Biochemist: The site on this CHP02436-containing protein is mostly helical, with hydrophobic side chains and small residues set among lysines, arginines and glutamates. How does a minibinder cover the greasy parts while accommodating those charges?

The target sequence is: MRNEEPKKNDPLSEKSFLFSLRIIKLNRFLQDKHRDYVLSKQILRSGTAIGALIAEGKYAQSKADFLNKLTIALKEASETEYWIRILHASQYIDDTMYQSIYKDLDEILRLLISSTKTVKGSQK

The starting binder, 69 residues long, is: SNPEQRREYFPGVIRALIAAKHLGMPVEDAVRLVYDEMEPDEEGIELFLKLLSKHFDKDDVERVEKVLR

Predicted complex (target, then binder):
């Protein structure tokens, strides 16, 4: 892996970073508007873990280690989806916000699945 | 902010900075985007920089320190 052009062809890293920014702001919104410190804590952890795991995986010393990071990121994305559904059901976020956040997360999920398959196919 | 909120918030910010570094963003620019501590005090800055040093080298930590102070 080379660090010389990390952004040019890495939509998974870019989208997961932008998602983390969104999650940090959502954490703030839940605390400020709804005085929620329980759900906001959960989604902050799981939602920001996705991008960090992807980034850490890029520094992995083996394809097996990289694949492991992607697999854990998938688990964090799944957990984040669960918390977003809970926030929506509890009416802490409206339909428009829910659909927008879910769309971003779904794109990341699809990219993670695709990247995981690509890494598995390149193991030799 | 209180110590309990910092225990959850600072790791979240650091996770975002790790992702930003991978994208090639200068860490001092990234911290301006992701660090949103309403009332940064010396104790909070010291704690944040200590946690940051576990993931970023000395030069990066110094650059972030200049932004926070």
């Amino acid at each position: 892996m080379r660090n010389e052009e990390p952004k040019k062809n890495d939509p998974l890293s870019e989208k997961s970073f932008l998602f983390s920014l969104r999650i940090i702001k959502l954490n703030r919104f839940l605390q400020d508007k709804h005085r929620d410190y329980v759900l906001s804590k959960q989604i902050l952890r799981s939602g920001t873990a996705i991008g960090a795991l992807i980034a850490e995986g890029k520094y992995a010393q083996s394809k097996a280690d990289f694949l492991n990071k992607l697999t854990i990121a998938l688990k964090e994305a799944s957990e984040t989806e669960y918390w977003i559904r809970i926030l929506h059901a509890s009416q802490y976020i409206d339909d428009t916000m829910y659909q927008s956040i879910y769309k971003d997360l779904d794109e990341i999920l699809r990219l993670l699945i695709s990247s995981t398959k690509t890494v598995k196919g390149s193991q030799k | 902010s209180n110590p309990e909120q910092r225990r959850e918030y600072f790791p979240g910010v650091i996770r975002a900075l790790i992702a930003a570094k991978h994208l090639g963003m200068p860490v001092e620019d990234a911290v301006r985007l992701v660090y949103d501590e309403m009332e940064p005090d010396e104790e909070g800055i010291e704690l944040f920089l200590k946690l940051l040093s576990k993931h970023f080298d000395k030069d990066d930590v110094e650059r972030v320190e200049k932004v926070l102070r």

Structural biologist: The binder lays its first helix across the site. Its Ala19, Ala20 and Leu23, with Met25 in the following loop, gather around target Phe17, while its Arg15 lies along target Arg45, Thr48, Ala49 and Ala52. All structures and binding effects here are model predictions, and experiments might show otherwise.

Biochemist: What does D36Y do in the binder's second helix?

Structural biologist: It ranks worse than the starting design. Binder Asp36 has a backbone hydrogen bond with target Arg28. With tyrosine there, the binder cannot be placed reliably, so no new contacts are available to explain the loss.

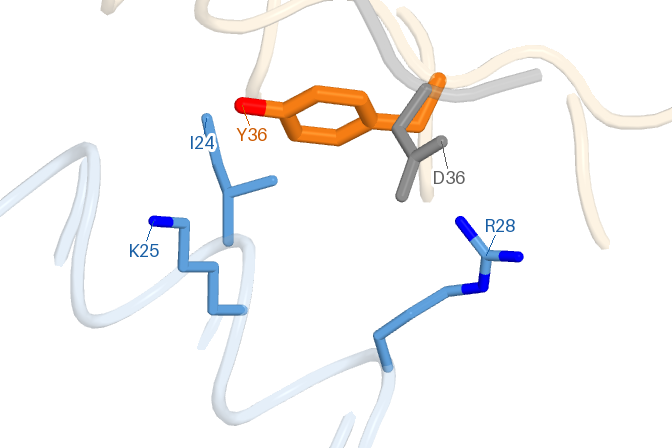
D36Y is overlaid on the earlier pose near target Ile24, Lys25 and Arg28, with the old side chain gray, the new one orange and target residues blue. In every panel, a dashed line is a polar contact in that particular model; only those that persist from model to model count as bonds in the text.

Biochemist: And M38Q, further along that helix?

Structural biologist: It is predicted to be deleterious. Binder Met38 only grazes target Arg28, yet the glutamine mutant has no dependable binding mode. Methionine may support the binder's own fold, but the interface doesn't tell us.

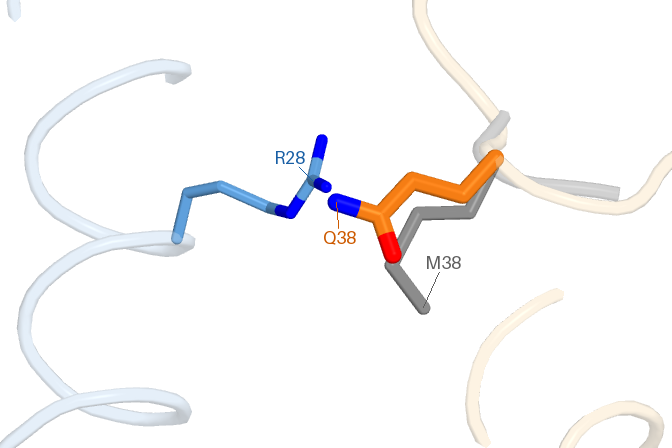
M38Q is overlaid on the earlier pose beside target Arg28.

Biochemist: What about A20L+K21F+V34L, spanning the first two helices?

Structural biologist: Predicted affinity falls. Beforehand, binder Ala20 rests on target Phe17, binder Lys21 has no steady partner, and binder Val34 brushes target Leu21 and Ile24. The mutant's placement is uncertain. Added bulk could crowd the interface, though no single mutation can be blamed.

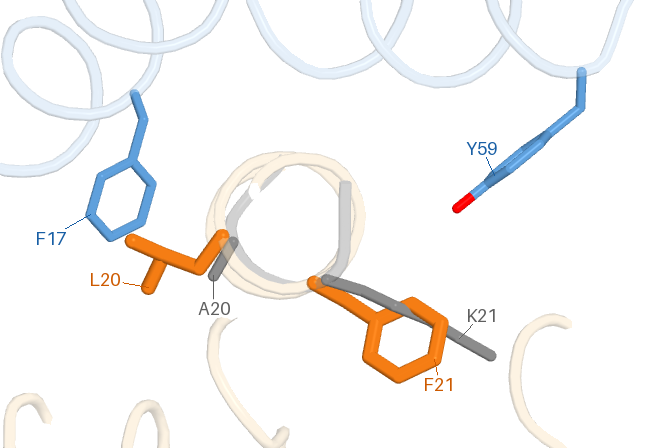
A20L and K21F are overlaid on the earlier pose with target Phe17 and Tyr59.

Biochemist: How does A20I fare alone?

Structural biologist: It is inferior by the score, and its docking is unresolved. Both mutants that enlarge binder Ala20 lose ground, which suggests that the space against target Phe17 suits a methyl group better than a branched chain.

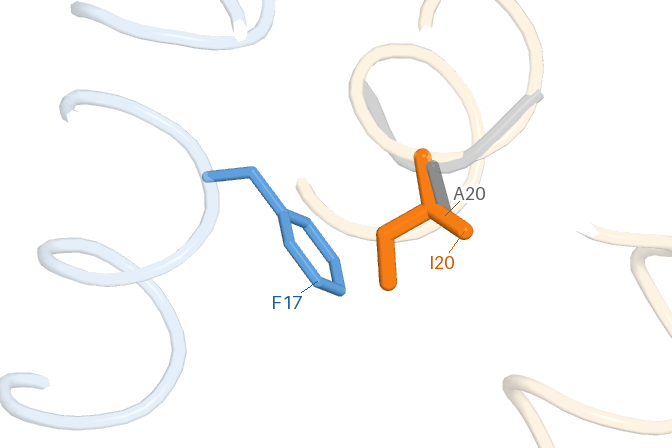
A20I is overlaid on the earlier pose against target Phe17.

Biochemist: What happens with V13L+L23T+L33W, also in the first two helices?

Structural biologist: That mutant ranks worse. Binder Leu23 originally lies against target Ser13, Glu14 and Phe17, while binder Val13 and Leu33 just reach target Ile24 and Leu21, respectively. With three changes and no trustworthy model of the new complex, the cause stays open.

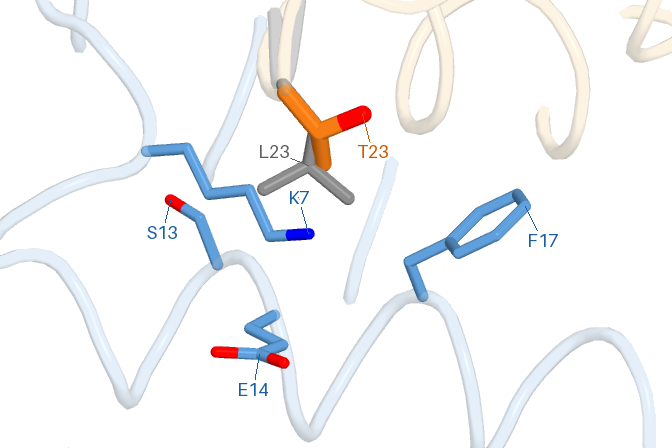
L23T is overlaid on the earlier pose among target Lys7, Ser13, Glu14 and Phe17.

Biochemist: And E8R, a charge reversal in the first helix?

Structural biologist: It is predicted to be deleterious. Binder Glu8 forms a salt bridge with target Lys41. Arginine would turn that attraction into repulsion, a plausible explanation, although the mutant has no reliable pose to confirm it.

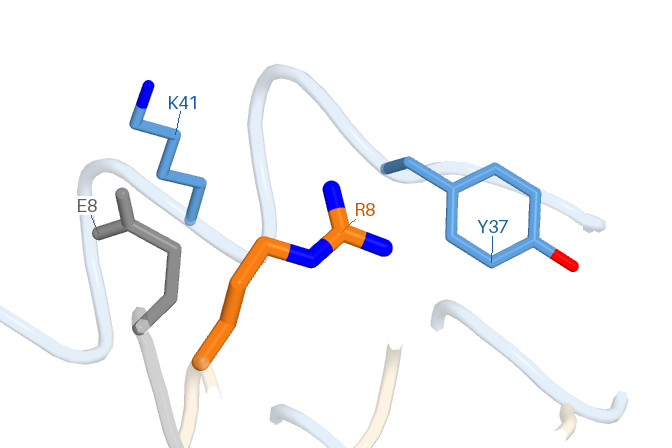
E8R is overlaid on the earlier pose near target Tyr37 and Lys41.

Biochemist: What does L23N do at the end of that helix?

Structural biologist: It ranks far better and replaces the starting design as the running best. Binder Asn23 gives up leucine's packing against target Glu14 and Phe17, stays against Ser13, and hydrogen bonds to the backbone of Ser13 and Glu14. Its amide may help fix the helix end in place. Distant contacts shift too: binder Ser1 gains a backbone hydrogen bond with target Asp32, binder Tyr9 meets target Asn27, and binder Glu8 stops packing against target Lys41. The benefit may therefore partly reflect a reseating of the whole binder.

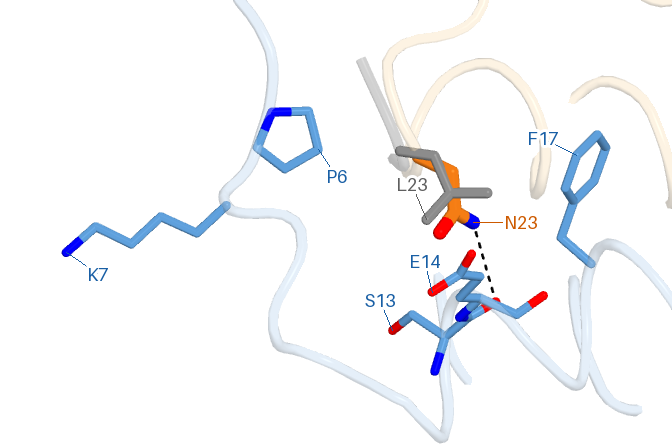
L23N is shown with target Pro6, Lys7, Ser13, Glu14 and Phe17.

Biochemist: On that background, what about Q5M+M25Q+E39D?

Structural biologist: The combination is predicted to be neutral and is not kept. Each binder position holds its partner: residue 5 in the first helix touches target Tyr37, loop residue 25 touches target Phe17, and loop residue 39 forms a salt bridge with target Arg28. Methionine and glutamine have similar reach, and aspartate preserves the charge, which may explain the tolerance.

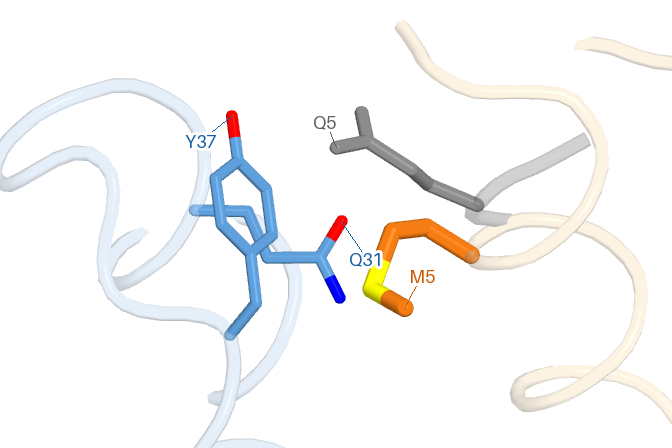
Q5M is shown with target Gln31 and Tyr37.

Biochemist: What comes of H22G, near the end of the first helix?

Structural biologist: Predicted affinity rises sharply, making this the running best. Binder His22 hydrogen bonds to target Ser13 and leans on Ala55 and Lys58. Glycine instead makes a backbone hydrogen bond with target Lys58. Binder Asn23 lets go of target Ser13 and settles against Glu14, and binder Leu33 now contacts target Leu21. Glycine usually costs helix stability, but here removing the ring may allow a closer approach.

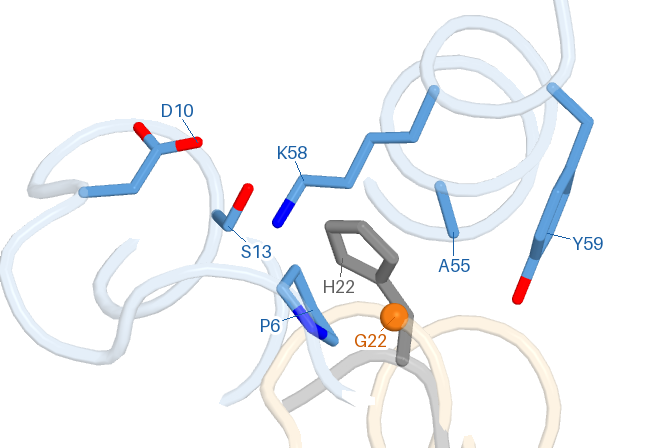
H22G is shown with target residues including Ser13, Ala55 and Lys58.

Biochemist: And E39Q, in the loop after the second helix?

Structural biologist: It ranks about the same, so glutamate stays. Binder Gln39 loses the salt bridge to target Arg28 and finds no lasting partner. Binder Arg6 also ceases to sit near that like-charged arginine. Those changes might offset each other, or the bridge may simply contribute little.

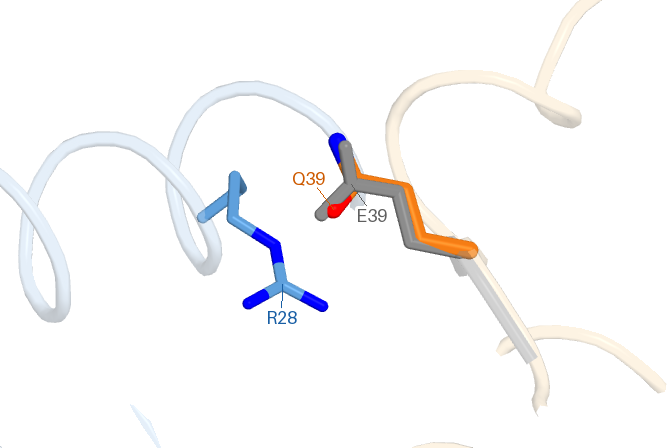
E39Q is shown beside target Arg28.

Biochemist: What does S1V do at the binder's amino terminus?

Structural biologist: It is inferior to the running best by the score. Binder Ser1 hydrogen bonds with target Asp32 through both backbone and side chain, whereas valine, lacking a hydroxyl, merely skims target Arg28. Binder Gln5 also leaves target Tyr37, and binder Tyr9 loses its hydrogen bond to target Gln31. Serine seems to help anchor this end, and new packing elsewhere apparently doesn't compensate.

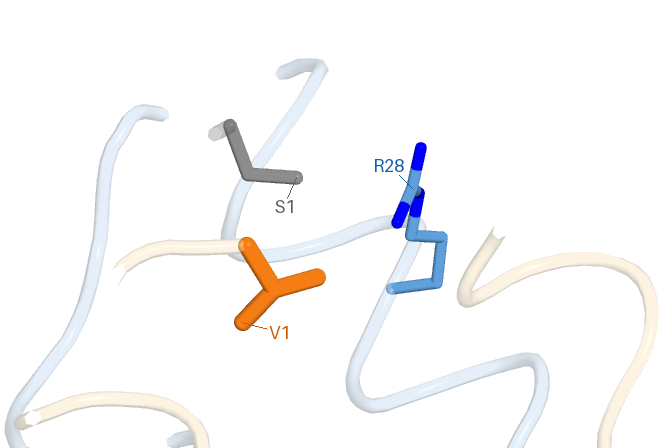
S1V is shown near target Arg28, with the old binder overlaid on the new pose.

Biochemist: Returning to position 23, how does N23I fare?

Structural biologist: It is predicted to be beneficial and is carried forward. Binder Ile23 trades the hydrogen bond to the backbone of target Glu14 for packing across Ser13, Glu14 and Phe17. The original leucine touches those same residues, yet ranks far below asparagine when binder His22 is present. Isoleucine's different branching or the neighbouring glycine could matter, but the contacts don't distinguish these possibilities.

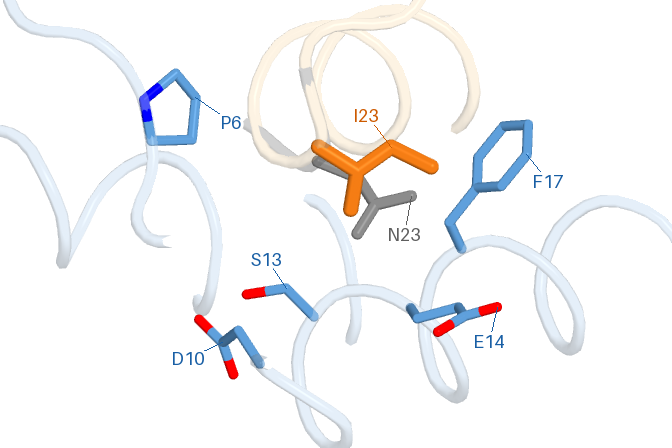
N23I is shown with target Pro6, Asp10, Ser13, Glu14 and Phe17.

Biochemist: What about I18F in the first helix?

Structural biologist: Predicted affinity falls. Binder Ile18 sits on target Ala52, and phenylalanine extends that contact to Ala55, Glu56 and Tyr59. Meanwhile, binder Tyr9 stops packing against target Asn27 and Arg28, and binder Asp36 loses its backbone hydrogen bond with that arginine. The ring may tilt the binder, gaining local contact at a cost further away.

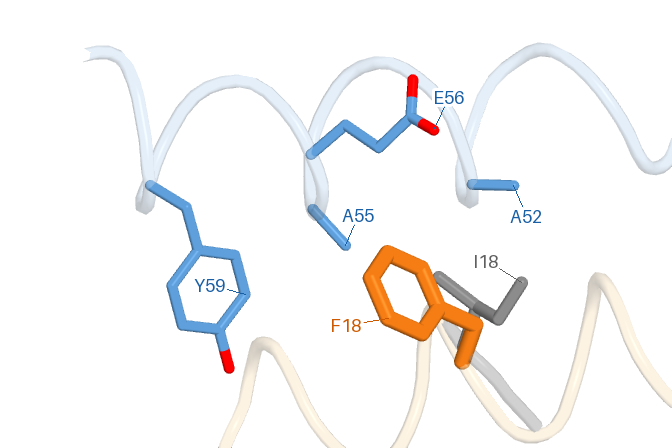
I18F is shown with target Ala52, Ala55, Glu56 and Tyr59.

Biochemist: And R15T, a helical turn earlier?

Structural biologist: Predicted affinity is essentially unchanged, and arginine is retained. Binder Arg15 stretches over target Arg45, Thr48, Ala49 and Ala52, while threonine reaches only Thr48. Binder Tyr9 also exchanges packing on target Arg28 for Leu44. The arginine's broad footprint appears less important than it looks.

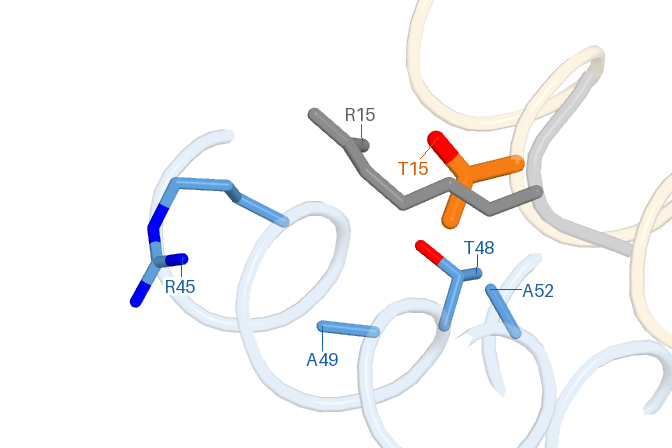
R15T is shown with target Arg45, Thr48, Ala49 and Ala52.

Biochemist: What does V34N do in the second helix?

Structural biologist: It ranks far worse. In the running best, binder Val34 nestles against target Ile24, but the mutant yields no convincing complex. Asparagine is similar in size, so the likely problem is polarity: its amide would have to shed water beside a hydrocarbon that offers no hydrogen bonds.

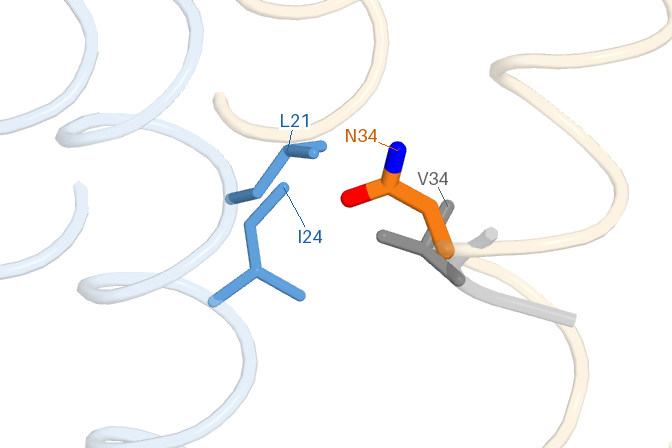
V34N is overlaid on the earlier pose near target Leu21 and Ile24.

Biochemist: How about Y9L+G12A+M25Y, in the first helix and the following loop?

Structural biologist: It is superior by the score and becomes the running best. Binder Tyr9 lies against target Asn27, Arg28 and Gln31, with hydrogen bonds to the latter two, whereas leucine turns to hydrophobic target Ile24 and Leu44. Binder Ala12 rests on target Leu44 and Thr48, which glycine scarcely reaches. Binder Tyr25 keeps methionine's contact with target Phe17, and binder Ala30 joins it there. Better nonpolar coverage and alanine's preference for helices could both help, but the credit belongs to the set.

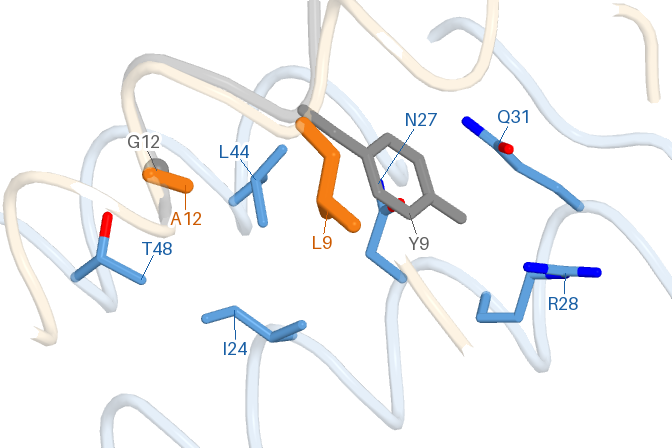
Y9L and G12A are shown with target Ile24, Asn27, Arg28, Gln31, Leu44 and Thr48.

Biochemist: And K21E, reversing a charge in the first helix?

Structural biologist: It is predicted to be neutral and is not adopted. Binder Lys21 has no persistent target contact, and glutamate makes only glancing contact with target Arg2. The opposite charges probably meet too loosely to matter.

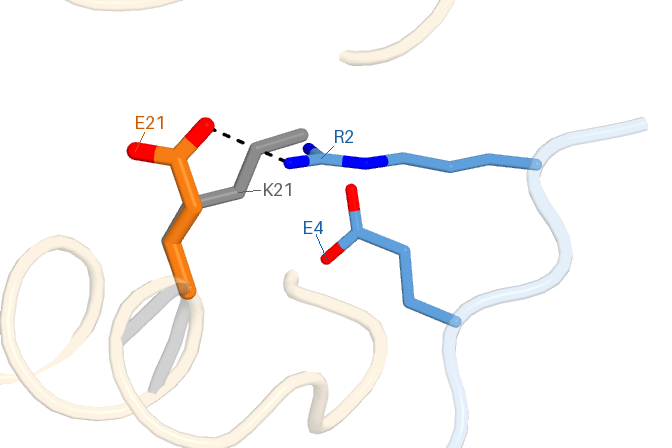
K21E is shown with target Arg2 and Glu4.

Biochemist: Which design is best overall?

Structural biologist: The one carrying Y9L+G12A+H22G+L23I+M25Y relative to the start. It ranks far better than the starting design, and its interface is predicted with confidence.

Its sequence is: SNPEQRRELFPAVIRALIAAKGIGYPVEDAVRLVYDEMEPDEEGIELFLKLLSKHFDKDDVERVEKVLR

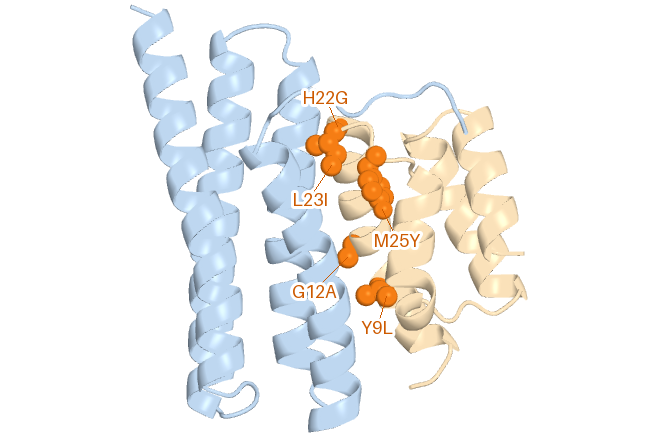
The final complex is shown with the target pale blue, the binder pale orange and the side chains that differ from the start as orange spheres.

Biochemist: So what does this target want from a binder?

Structural biologist: The predictions favor closely fitted, largely nonpolar cover from the first two helices and their connecting loop. Binder Ala19, Ala20, Ile23, Tyr25 and Ala30 surround target Phe17. Binder Leu9, Ala12, Leu33 and Val34 cover the patch formed by target Leu21, Ile24, Leu44 and Thr48. Glycine is strongly favored over histidine at binder position 22, and with it present, isoleucine is preferred to asparagine at 23.

Around the edge, binder Glu28, Glu37 and Glu39 pair with target Arg2, Lys25 and Arg28, respectively, although the charge at 39 appears dispensable. Binder positions 15 and 21 also tolerate the changes tried, while serine is preferred to valine at position 1. The predictions argue against extra bulk at 20, phenylalanine at 18, arginine at 8, tyrosine at 36 and glutamine at 38, and most strongly against a polar asparagine in place of binder Val34.